Interviewer: The target is a Bacteroidota DNA-binding transcriptional regulator with an XRE-family HTH domain, possibly shown only in part: MDKKELQIAISKRIIQLREEKNISQSELGALCNMDKSNMSRIESGKTSPSIFTLYTIATKLEVDFSELFRFLEKSSENSTQ

The starting nanobody, numbered sequentially, is: QVQLQESGGGLVQAGGSLRLSCAASGTIIINKPVGWYRQAPGKEREFVATITGRDLIGYADSVKGRFTISRDNAKNTVYLQMNSLKPEDTAVYYCAVRERSKISTRRTLRYWGQGTQVTVSS

Modelled complex:
């Protein structure tokens, strides 16, 4: 996975978690004390957010920081239990 | 069944104050995310303020410093204190609670109130 692919994967994961919580982009930006344009840039997948920015997003979404990186886990093809 | 009732709207002069209430029945909202939203005529509904299940608070830039969200757990109610009101704050104000879906526990559903009109005259 190269840098651009990683940026897109993180942005998609942030969008997924935010949408599962039924929180708008504007609302998440407000919780993180970011203006709308800054949150939009993060979700575009065109930038590399700092580790602290990602931690802040996870904290305000009330999810574990590790949830932002769940896309790095291999799919469990055999979770049949 | 979740039911939300907004109250406290009305007509106020610019520079004035109003306090909106969002009272819930059919659920306890103490540790649940609640937000305030508004919709002016001809515009899309926009975010105003939110309080999370862990009492983290966020405000839209247009209201920051003027509006305060809070909750009273004893009354199962969330408030929006609106100070220094401006004509551009004129809108129907809605509250909404987020509750985890009983069918899909990964998804959160949003339940809306019916809205209360706030009119700010110049």
């Amino acid at each position: 996975m190269d840098k651009k692919e990683l940026q897109i994967a993180i942005s998609k994961r942030i969008i997924q978690l935010r949408e599962e919580k039924n929180i708008s982009q504007s609302e998440l930006g407000a919780l993180c004390n970011m203006d709308k344009s800054n949150m939009s840039r993060i979700e575009s997948g065109k930038t590399s957010p700092s580790i602290f920015t990602l931690y802040t997003i996870a904290t305000k979404l009330e999810v574990d920081f590790s949830e932002l990186f769940r896309f790095l886990e291999k799919s469990s093809e055999n979770s049949t239990q | 069944q979740v039911q939300l009732q907004e109250s406290g709207g009305g007509l106020v002069q610019a520079g004035g104050s109003l306090r909106l209430s969002c009272a819930a029945s059919g659920t306890i909202i103490i540790n649940k995310p609640v937000g305030w939203y508004r919709q002016a005529p001809g515009k899309e509904r926009e975010f105003v303020a939110t309080i999370t299940g862990r009492d983290l608070i966020g405000y839209a830039d247009s209201v920051k410093g003027r509006f305060t969200i809070s909750r009273d757990n004893a009354k199962n109610t969330v408030y929006l204190q609106m100070n220094s009101l401006k004509p551009e704050d004129t809108a129907v104000y809605y509250c909404a609670v987020r509750e985890r879906s009983k069918i899909s526990t990964r998804r959160t559903l949003r339940y809306w109130g019916q809205g209360t009109q706030v009119t700010v005259s110049s």

Designer: All structures and binding outcomes here come from computer prediction, not measurement.

Interviewer: The first round changes the binder's Gly58 to Leu, Tyr59 to Trp, Arg98 to Ala and Arg107 to Ser. Do these confer improved recognition of the target?

Designer: No, predicted recognition worsens sharply, and no reliable pose emerges. Alanine cannot reproduce Arg98's salt bridge to target Glu27 or its hydrogen bond to the Asn22 backbone. Leucine also adds bulk beside target Ala30 and Leu31. Either could matter, but the four substitutions share the result.

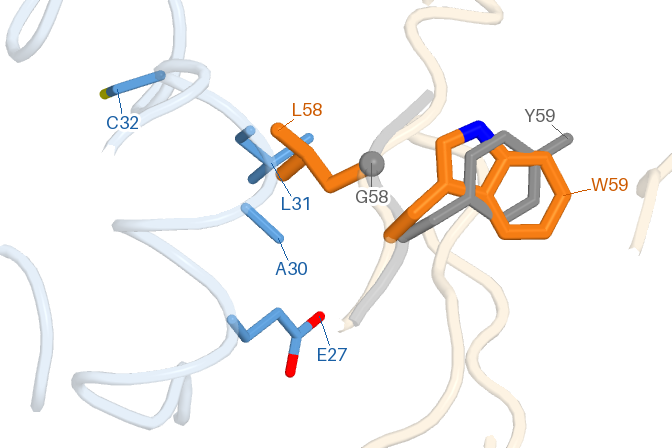
Gly58 to Leu and Tyr59 to Trp, overlaid on the earlier pose near target Glu27, Ala30 and Leu31, with old side chains gray, new ones orange and target residues blue. The close-ups each come from a single predicted structure, whose polar contacts are dashed; the discussion ignores those that don't recur across predictions.

Interviewer: Determine whether binding rises after Thr52 to His, in the binder's CDR2.

Designer: No, predicted binding falls steeply. Threonine rests against target Leu31 and hydrogen-bonds to Glu62. Histidine still bonds to Glu62 but leaves Leu31, and binder Arg54 loses its own hold on Glu62. The ring may be too large for this spot.

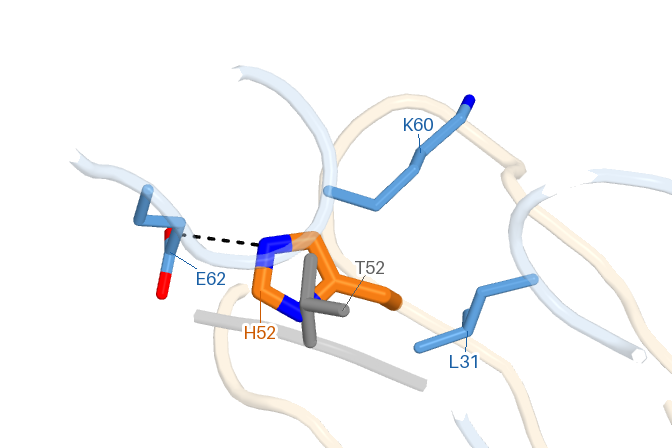
Thr52 to His, with target Leu31, Lys60 and Glu62.

Interviewer: Which direction does binding move with Ile57 to Val in the binder?

Designer: Nowhere; the prediction stays about flat. Both side chains only graze target Leu31, so trimming one carbon probably costs little. The starting design remains the running best.

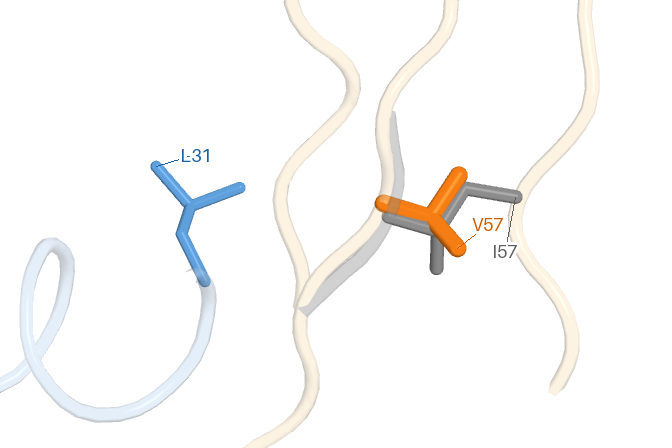
Ile57 to Val, beside target Leu31.

Interviewer: Does the binder's Arg54 to Asp confer improved recognition?

Designer: No, predicted recognition worsens. Arginine lies against target Glu62 and bonds to it through its backbone. Aspartate instead brings a negative charge close to that glutamate, and binder Thr52 loses its bond there too. Repulsion is the likely cause, and a new salt bridge from binder Arg106 to target Glu20 does not compensate.

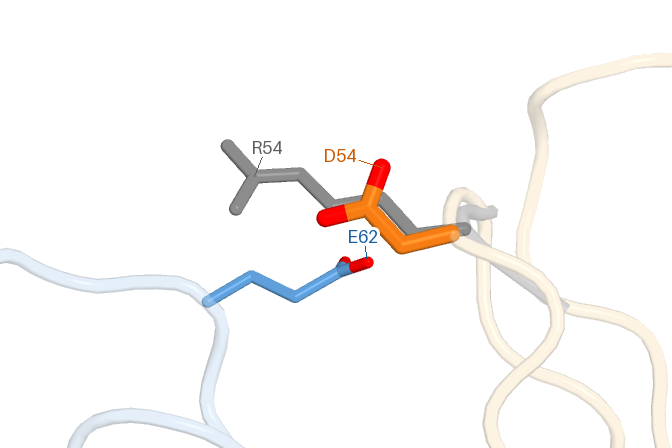
Arg54 to Asp, beside target Glu62.

Interviewer: Determine whether binding rises after the binder's Gly58 to Ile.

Designer: No, it falls heavily in the prediction, leaving no dependable pose. Glycine only brushes target Ala30 and Leu31, but light contact need not mean spare room. A branched side chain probably keeps this stretch of CDR2 from approaching the target helix.

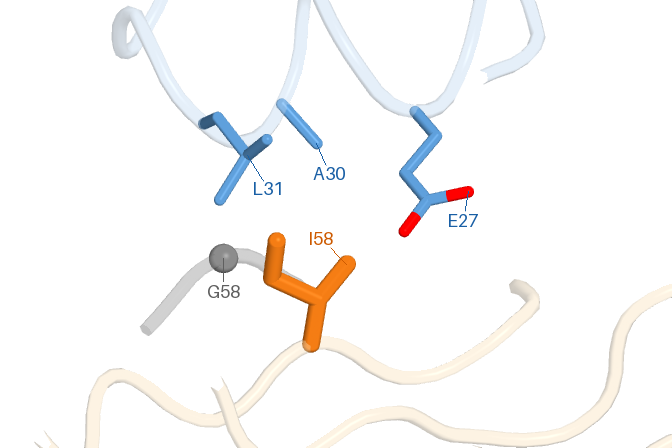
Gly58 to Ile, with target Glu27, Ala30 and Leu31.

Interviewer: Which direction does binding move with the binder's Thr52 to Arg, Gly53 to Ile, Arg54 to Trp and Tyr59 to Phe?

Designer: Far downward, by prediction, with no trustworthy placement of the binder. Three consecutive residues grow larger where the loop meets target Leu31 and Glu62. Crowding is plausible, though no single substitution can be blamed.

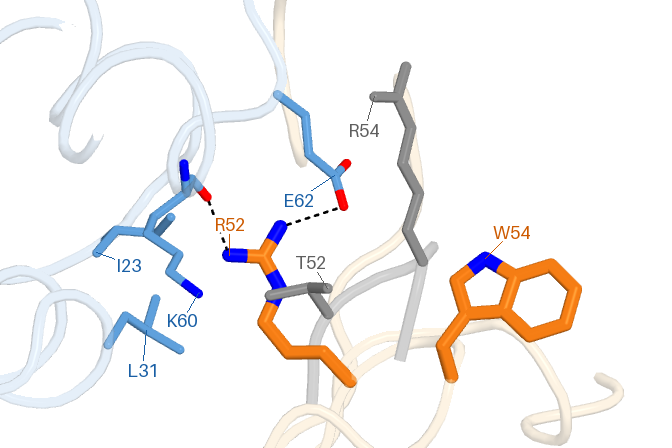
Thr52 to Arg and Arg54 to Trp, near target Leu31, Lys60 and Glu62.

Interviewer: Do the binder's Thr52 to Leu, Arg98 to Ser, Thr108 to Ile and Leu109 to Gly confer improved recognition?

Designer: No, predicted recognition is much worse, and the pose is uncertain. Leucine lacks the hydroxyl that Thr52 offers target Glu62, while serine lacks Arg98's reach and charge toward Asn22 and Glu27. Both CDR2 and CDR3 may be disturbed at once.

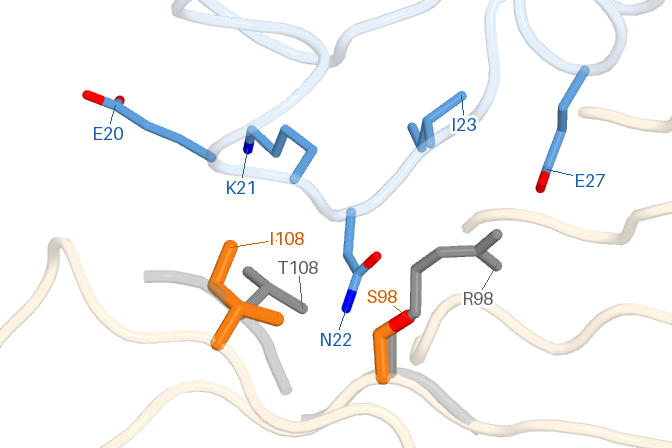
Thr108 to Ile and Arg98 to Ser, overlaid on the earlier pose near target Glu20, Lys21, Asn22 and Glu27.

Interviewer: Determine whether binding rises after Leu56 to Tyr in the binder's CDR2.

Designer: Yes, predicted binding rises. Leucine lies against target Lys60 alone, whereas tyrosine spreads across Thr59, Lys60 and Glu62. A broad ring likely suits the carbon-rich parts of those side chains at the helix end. Binder Arg110 also gains a salt bridge to target Glu27. Tyr56 is carried forward in the new running best.

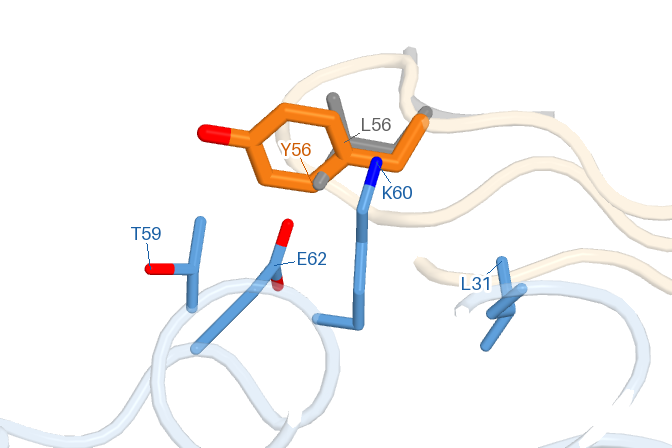
Leu56 to Tyr, with target Thr59, Lys60 and Glu62.

Interviewer: Which direction does binding move with the binder's Tyr56 to Phe?

Designer: Nowhere; predicted binding is about level. Phenylalanine covers the same three target residues, suggesting that the ring does the work and the hydroxyl adds little. Tyrosine stays.

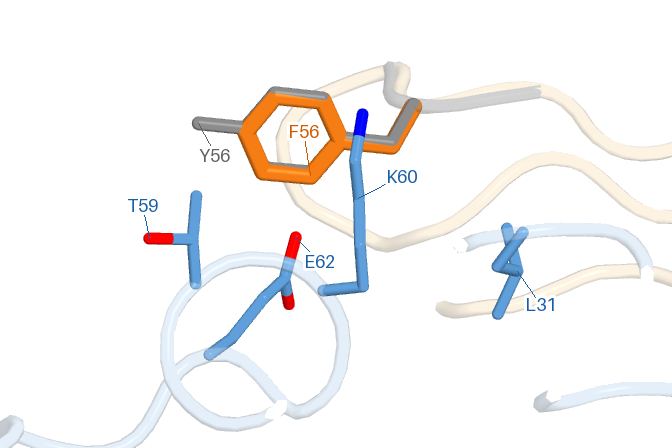
Tyr56 to Phe, with target Thr59, Lys60 and Glu62.

Interviewer: Does the binder's Gly58 to Ser confer improved recognition?

Designer: No, predicted recognition worsens greatly. Serine sits more closely against target Ala30 and Leu31 and hydrogen-bonds to the Ala30 backbone, but binder Lys64 loses its bond to target Asn33. The contacts alone hardly explain so large a drop. Taken with isoleucine, it suggests a need for glycine's tiny size or backbone freedom.

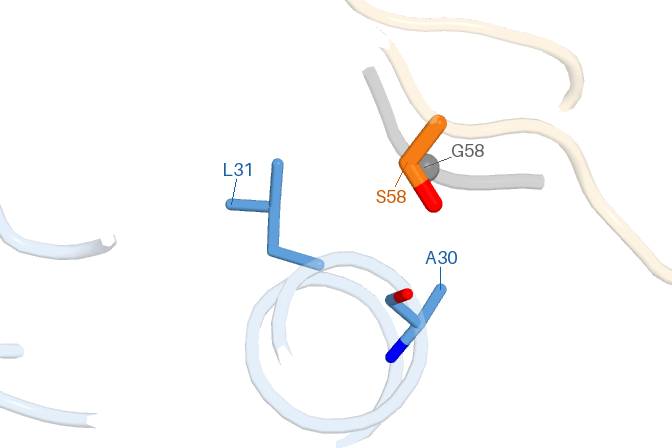
Gly58 to Ser, beside target Ala30 and Leu31.

Interviewer: Determine whether binding rises after the binder's Thr52 to Ser.

Designer: No, it stays roughly flat in the model. Serine gives up the contact with target Leu31 but keeps the hydrogen bond to Glu62, and the backbone of binder Gly53 adds another. A small hydroxyl-bearing side chain seems sufficient. The running best keeps threonine.

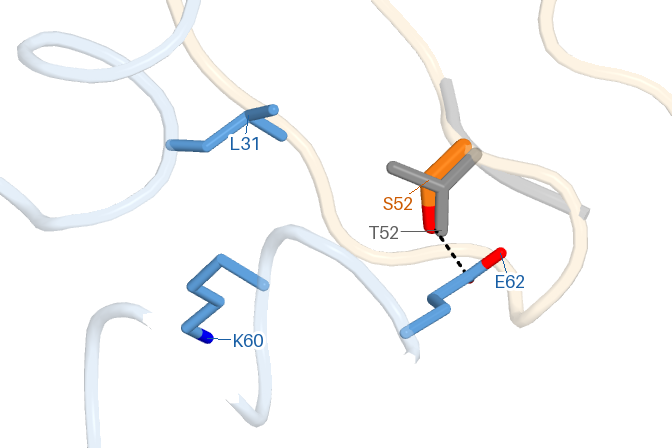
Thr52 to Ser, with target Leu31, Lys60 and Glu62.

Interviewer: Which direction does binding move with the binder's Thr52 to Ser, Arg54 to Lys, Tyr59 to Glu and Arg110 to Lys?

Designer: Steeply downward in the prediction, and the binder settles differently. Its residues 52 and 54 leave target Glu62 for Asn33, its Glu59 backbone bonds to target Ser26, and Lys110 has no lasting contact. Ser52 is tolerated alone, which points to the other substitutions or their combination.

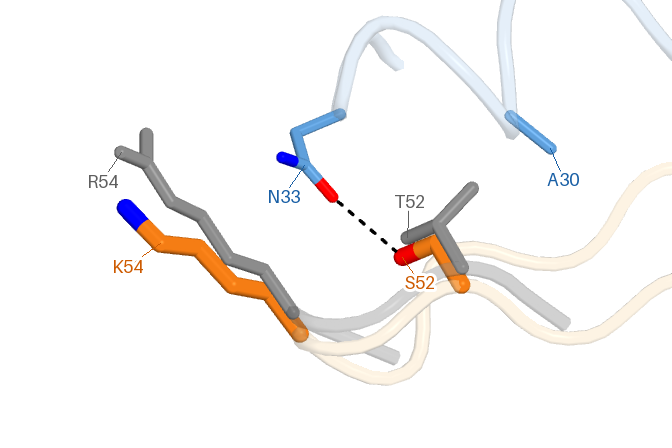
Thr52 to Ser and Arg54 to Lys near target Ala30 and Asn33, with the old binder overlaid on the new pose.

Interviewer: Does Thr108 to Gly, in the binder's CDR3, confer improved recognition?

Designer: No, predicted recognition worsens. Glycine keeps the backbone-to-backbone hydrogen bond with target Glu20, but loses threonine's second bond to Glu20, its contact with Lys21 and its backbone bond to Asn22. A side chain here probably helps seat the loop against the target.

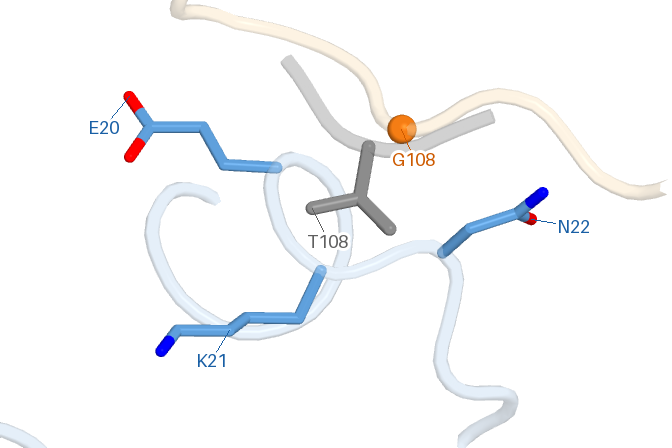
Thr108 to Gly, with target Glu20, Lys21 and Asn22.

Interviewer: Determine whether binding rises after the binder's Arg98 to Gly.

Designer: No, predicted binding falls a long way. Arginine bonds to the backbone of target Asn22, lies against Asn22 and Ile23, and pairs with Glu27. Glycine does none of this, and binder Thr50's new contacts with Glu27 do not make up for it. The long, charged side chain looks like an anchor.

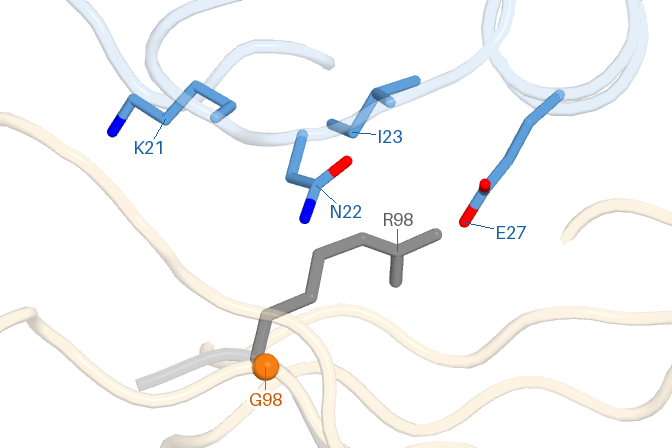
Arg98 to Gly, with target Asn22, Ile23 and Glu27.

Interviewer: Which direction does binding move with the binder's Gly53 to Leu, Tyr56 to Trp, Ile57 to Ser and Thr108 to Val?

Designer: Sharply downward, as modelled. Valine nestles against target Glu20, Lys21 and Asn22, but tryptophan covers only Lys60 of tyrosine's three partners. Binder Thr52 loses its bond to target Glu62, and binder Arg98 its bond to the Asn22 backbone. These losses may explain the drop, though their causes cannot be separated.

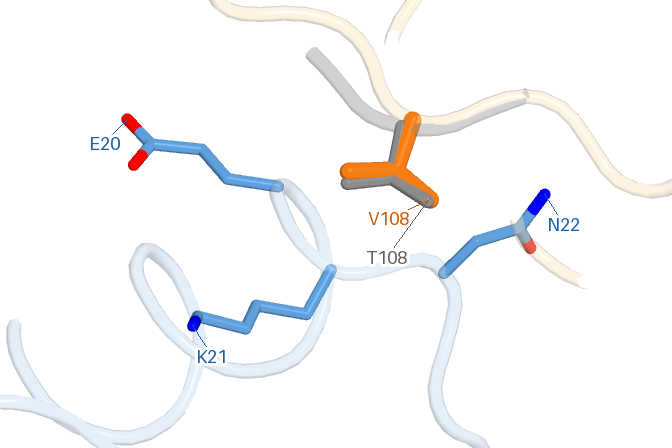
Thr108 to Val, with target Glu20, Lys21 and Asn22.

Interviewer: Does the binder's Thr108 to Leu confer improved recognition?

Designer: Yes, predicted recognition improves. Leucine gives up one hydrogen bond to target Glu20 but keeps both bonds made by its own backbone and still rests on Lys21. Binder Arg98 gains a bond to the target's Lys21 backbone, and binder Arg107 settles against Glu20. A larger nonpolar group may suit lysine's hydrocarbon stem. Leu108 joins Tyr56 in the running best.

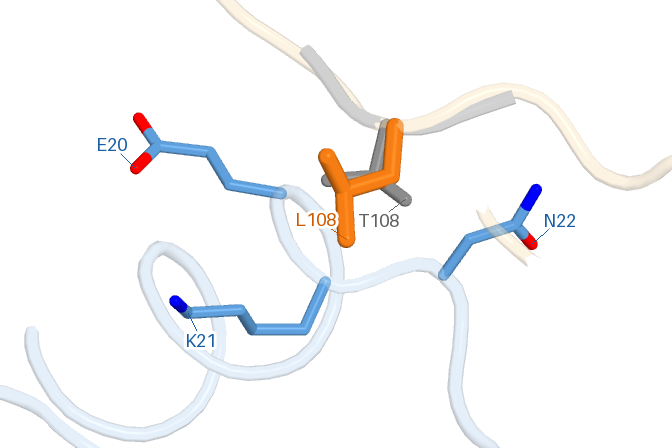
Thr108 to Leu, with target Glu20, Lys21 and Asn22.

Interviewer: Determine whether binding rises after the binder's Ile57 to Met, Gly58 to Trp, Tyr59 to Ile and Leu108 to Glu.

Designer: No, predicted binding drops drastically, with no credible pose. Tryptophan occupies a position where even serine fares badly, and glutamate puts negative charge near target Glu20. Both are suspects, but neither is isolated here.

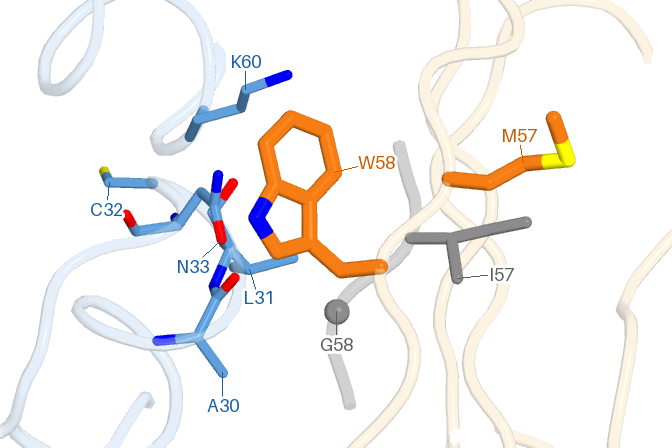
Gly58 to Trp and Ile57 to Met, near target Ala30, Leu31 and Asn33.

Interviewer: Which direction does binding move with the binder's Asp55 to Gly, Ile57 to Leu, Leu108 to Phe and Arg110 to Gly?

Designer: Upward, in the prediction. Phenylalanine preserves leucine's backbone bonds and contact with target Lys21, while Leu57 still only skims target Ala30 and Leu31. Gly110 surrenders arginine's bonds to target Asn22, and binder Arg98 and Arg107 lose some contacts, so the contacts do not explain the gain. Removing Asp55's charge near target Glu62 might help, but no substitution can take sole credit. All four enter the running best.

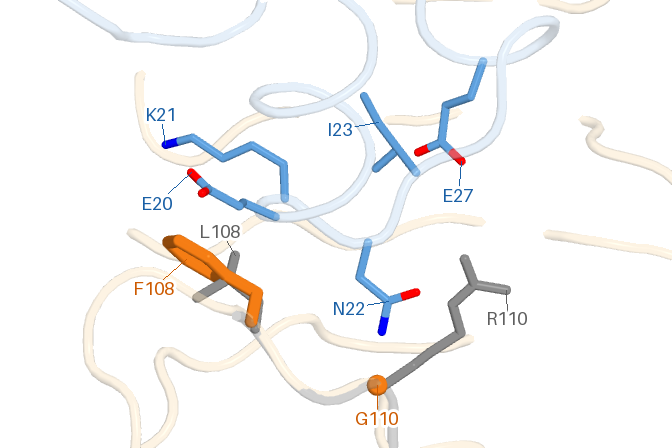
Leu108 to Phe and Arg110 to Gly, near target Glu20, Lys21, Asn22 and Glu27.

Interviewer: Do the binder's Thr50 to Ile, Arg98 to Tyr, Arg106 to Ala and Arg107 to Phe confer improved recognition?

Designer: No, predicted recognition is far worse, and no convincing pose forms. The set removes the side chains behind Thr50's hydrogen bond to target Glu27, Arg98's bond to the Asn22 backbone and Arg106's salt bridge to Glu20. Losing so many polar partners probably unseats the binder.

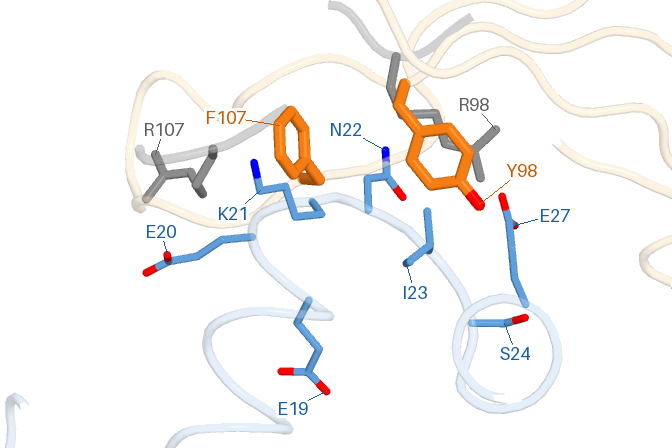
Arg98 to Tyr and Arg107 to Phe, overlaid on the earlier pose near target Glu20, Asn22 and Glu27.

Interviewer: Which design is best overall?

Designer: The one carrying Gly55, Tyr56, Leu57, Phe108 and Gly110. It is predicted to bind far better than the start, with a confidently modelled interface: QVQLQESGGGLVQAGGSLRLSCAASGTIIINKPVGWYRQAPGKEREFVATITGRGYLGYADSVKGRFTISRDNAKNTVYLQMNSLKPEDTAVYYCAVRERSKISTRRFLGYWGQGTQVTVSS

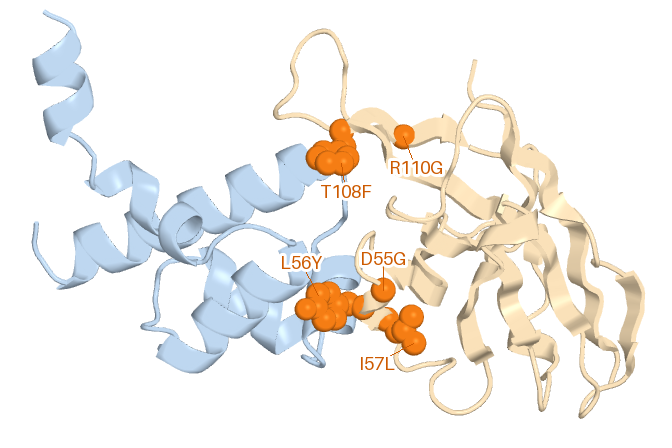
The whole final complex, with the target pale blue, the binder pale orange and side chains that differ from the start as orange spheres.

Interviewer: What does this target want from a binder?

Designer: Along target Glu20 to Asn22, the predictions favor a CDR3 with arginine at 98 and a sizeable nonpolar side chain at 108. Leucine helps there on its own, and phenylalanine fits in combination. That residue's backbone bonds to target Glu20 and Asn22, while binder Arg106 pairs with Glu20.

Around target Thr59, Lys60 and Glu62, they favor tyrosine or phenylalanine at binder position 56, threonine or serine at 52, and arginine over aspartate at 54. Between these patches, binder Tyr37 and Thr50 hydrogen-bond to target Glu27, binder Phe47 covers Glu27 and Ala30, and binder Lys64 reaches target Asn33, though none of those four is varied alone.

On the binder, the predictions argue against replacing Gly58 or Arg98, adding bulk at 52, stripping the side chain from 108, or placing negative charge beside target Glu62.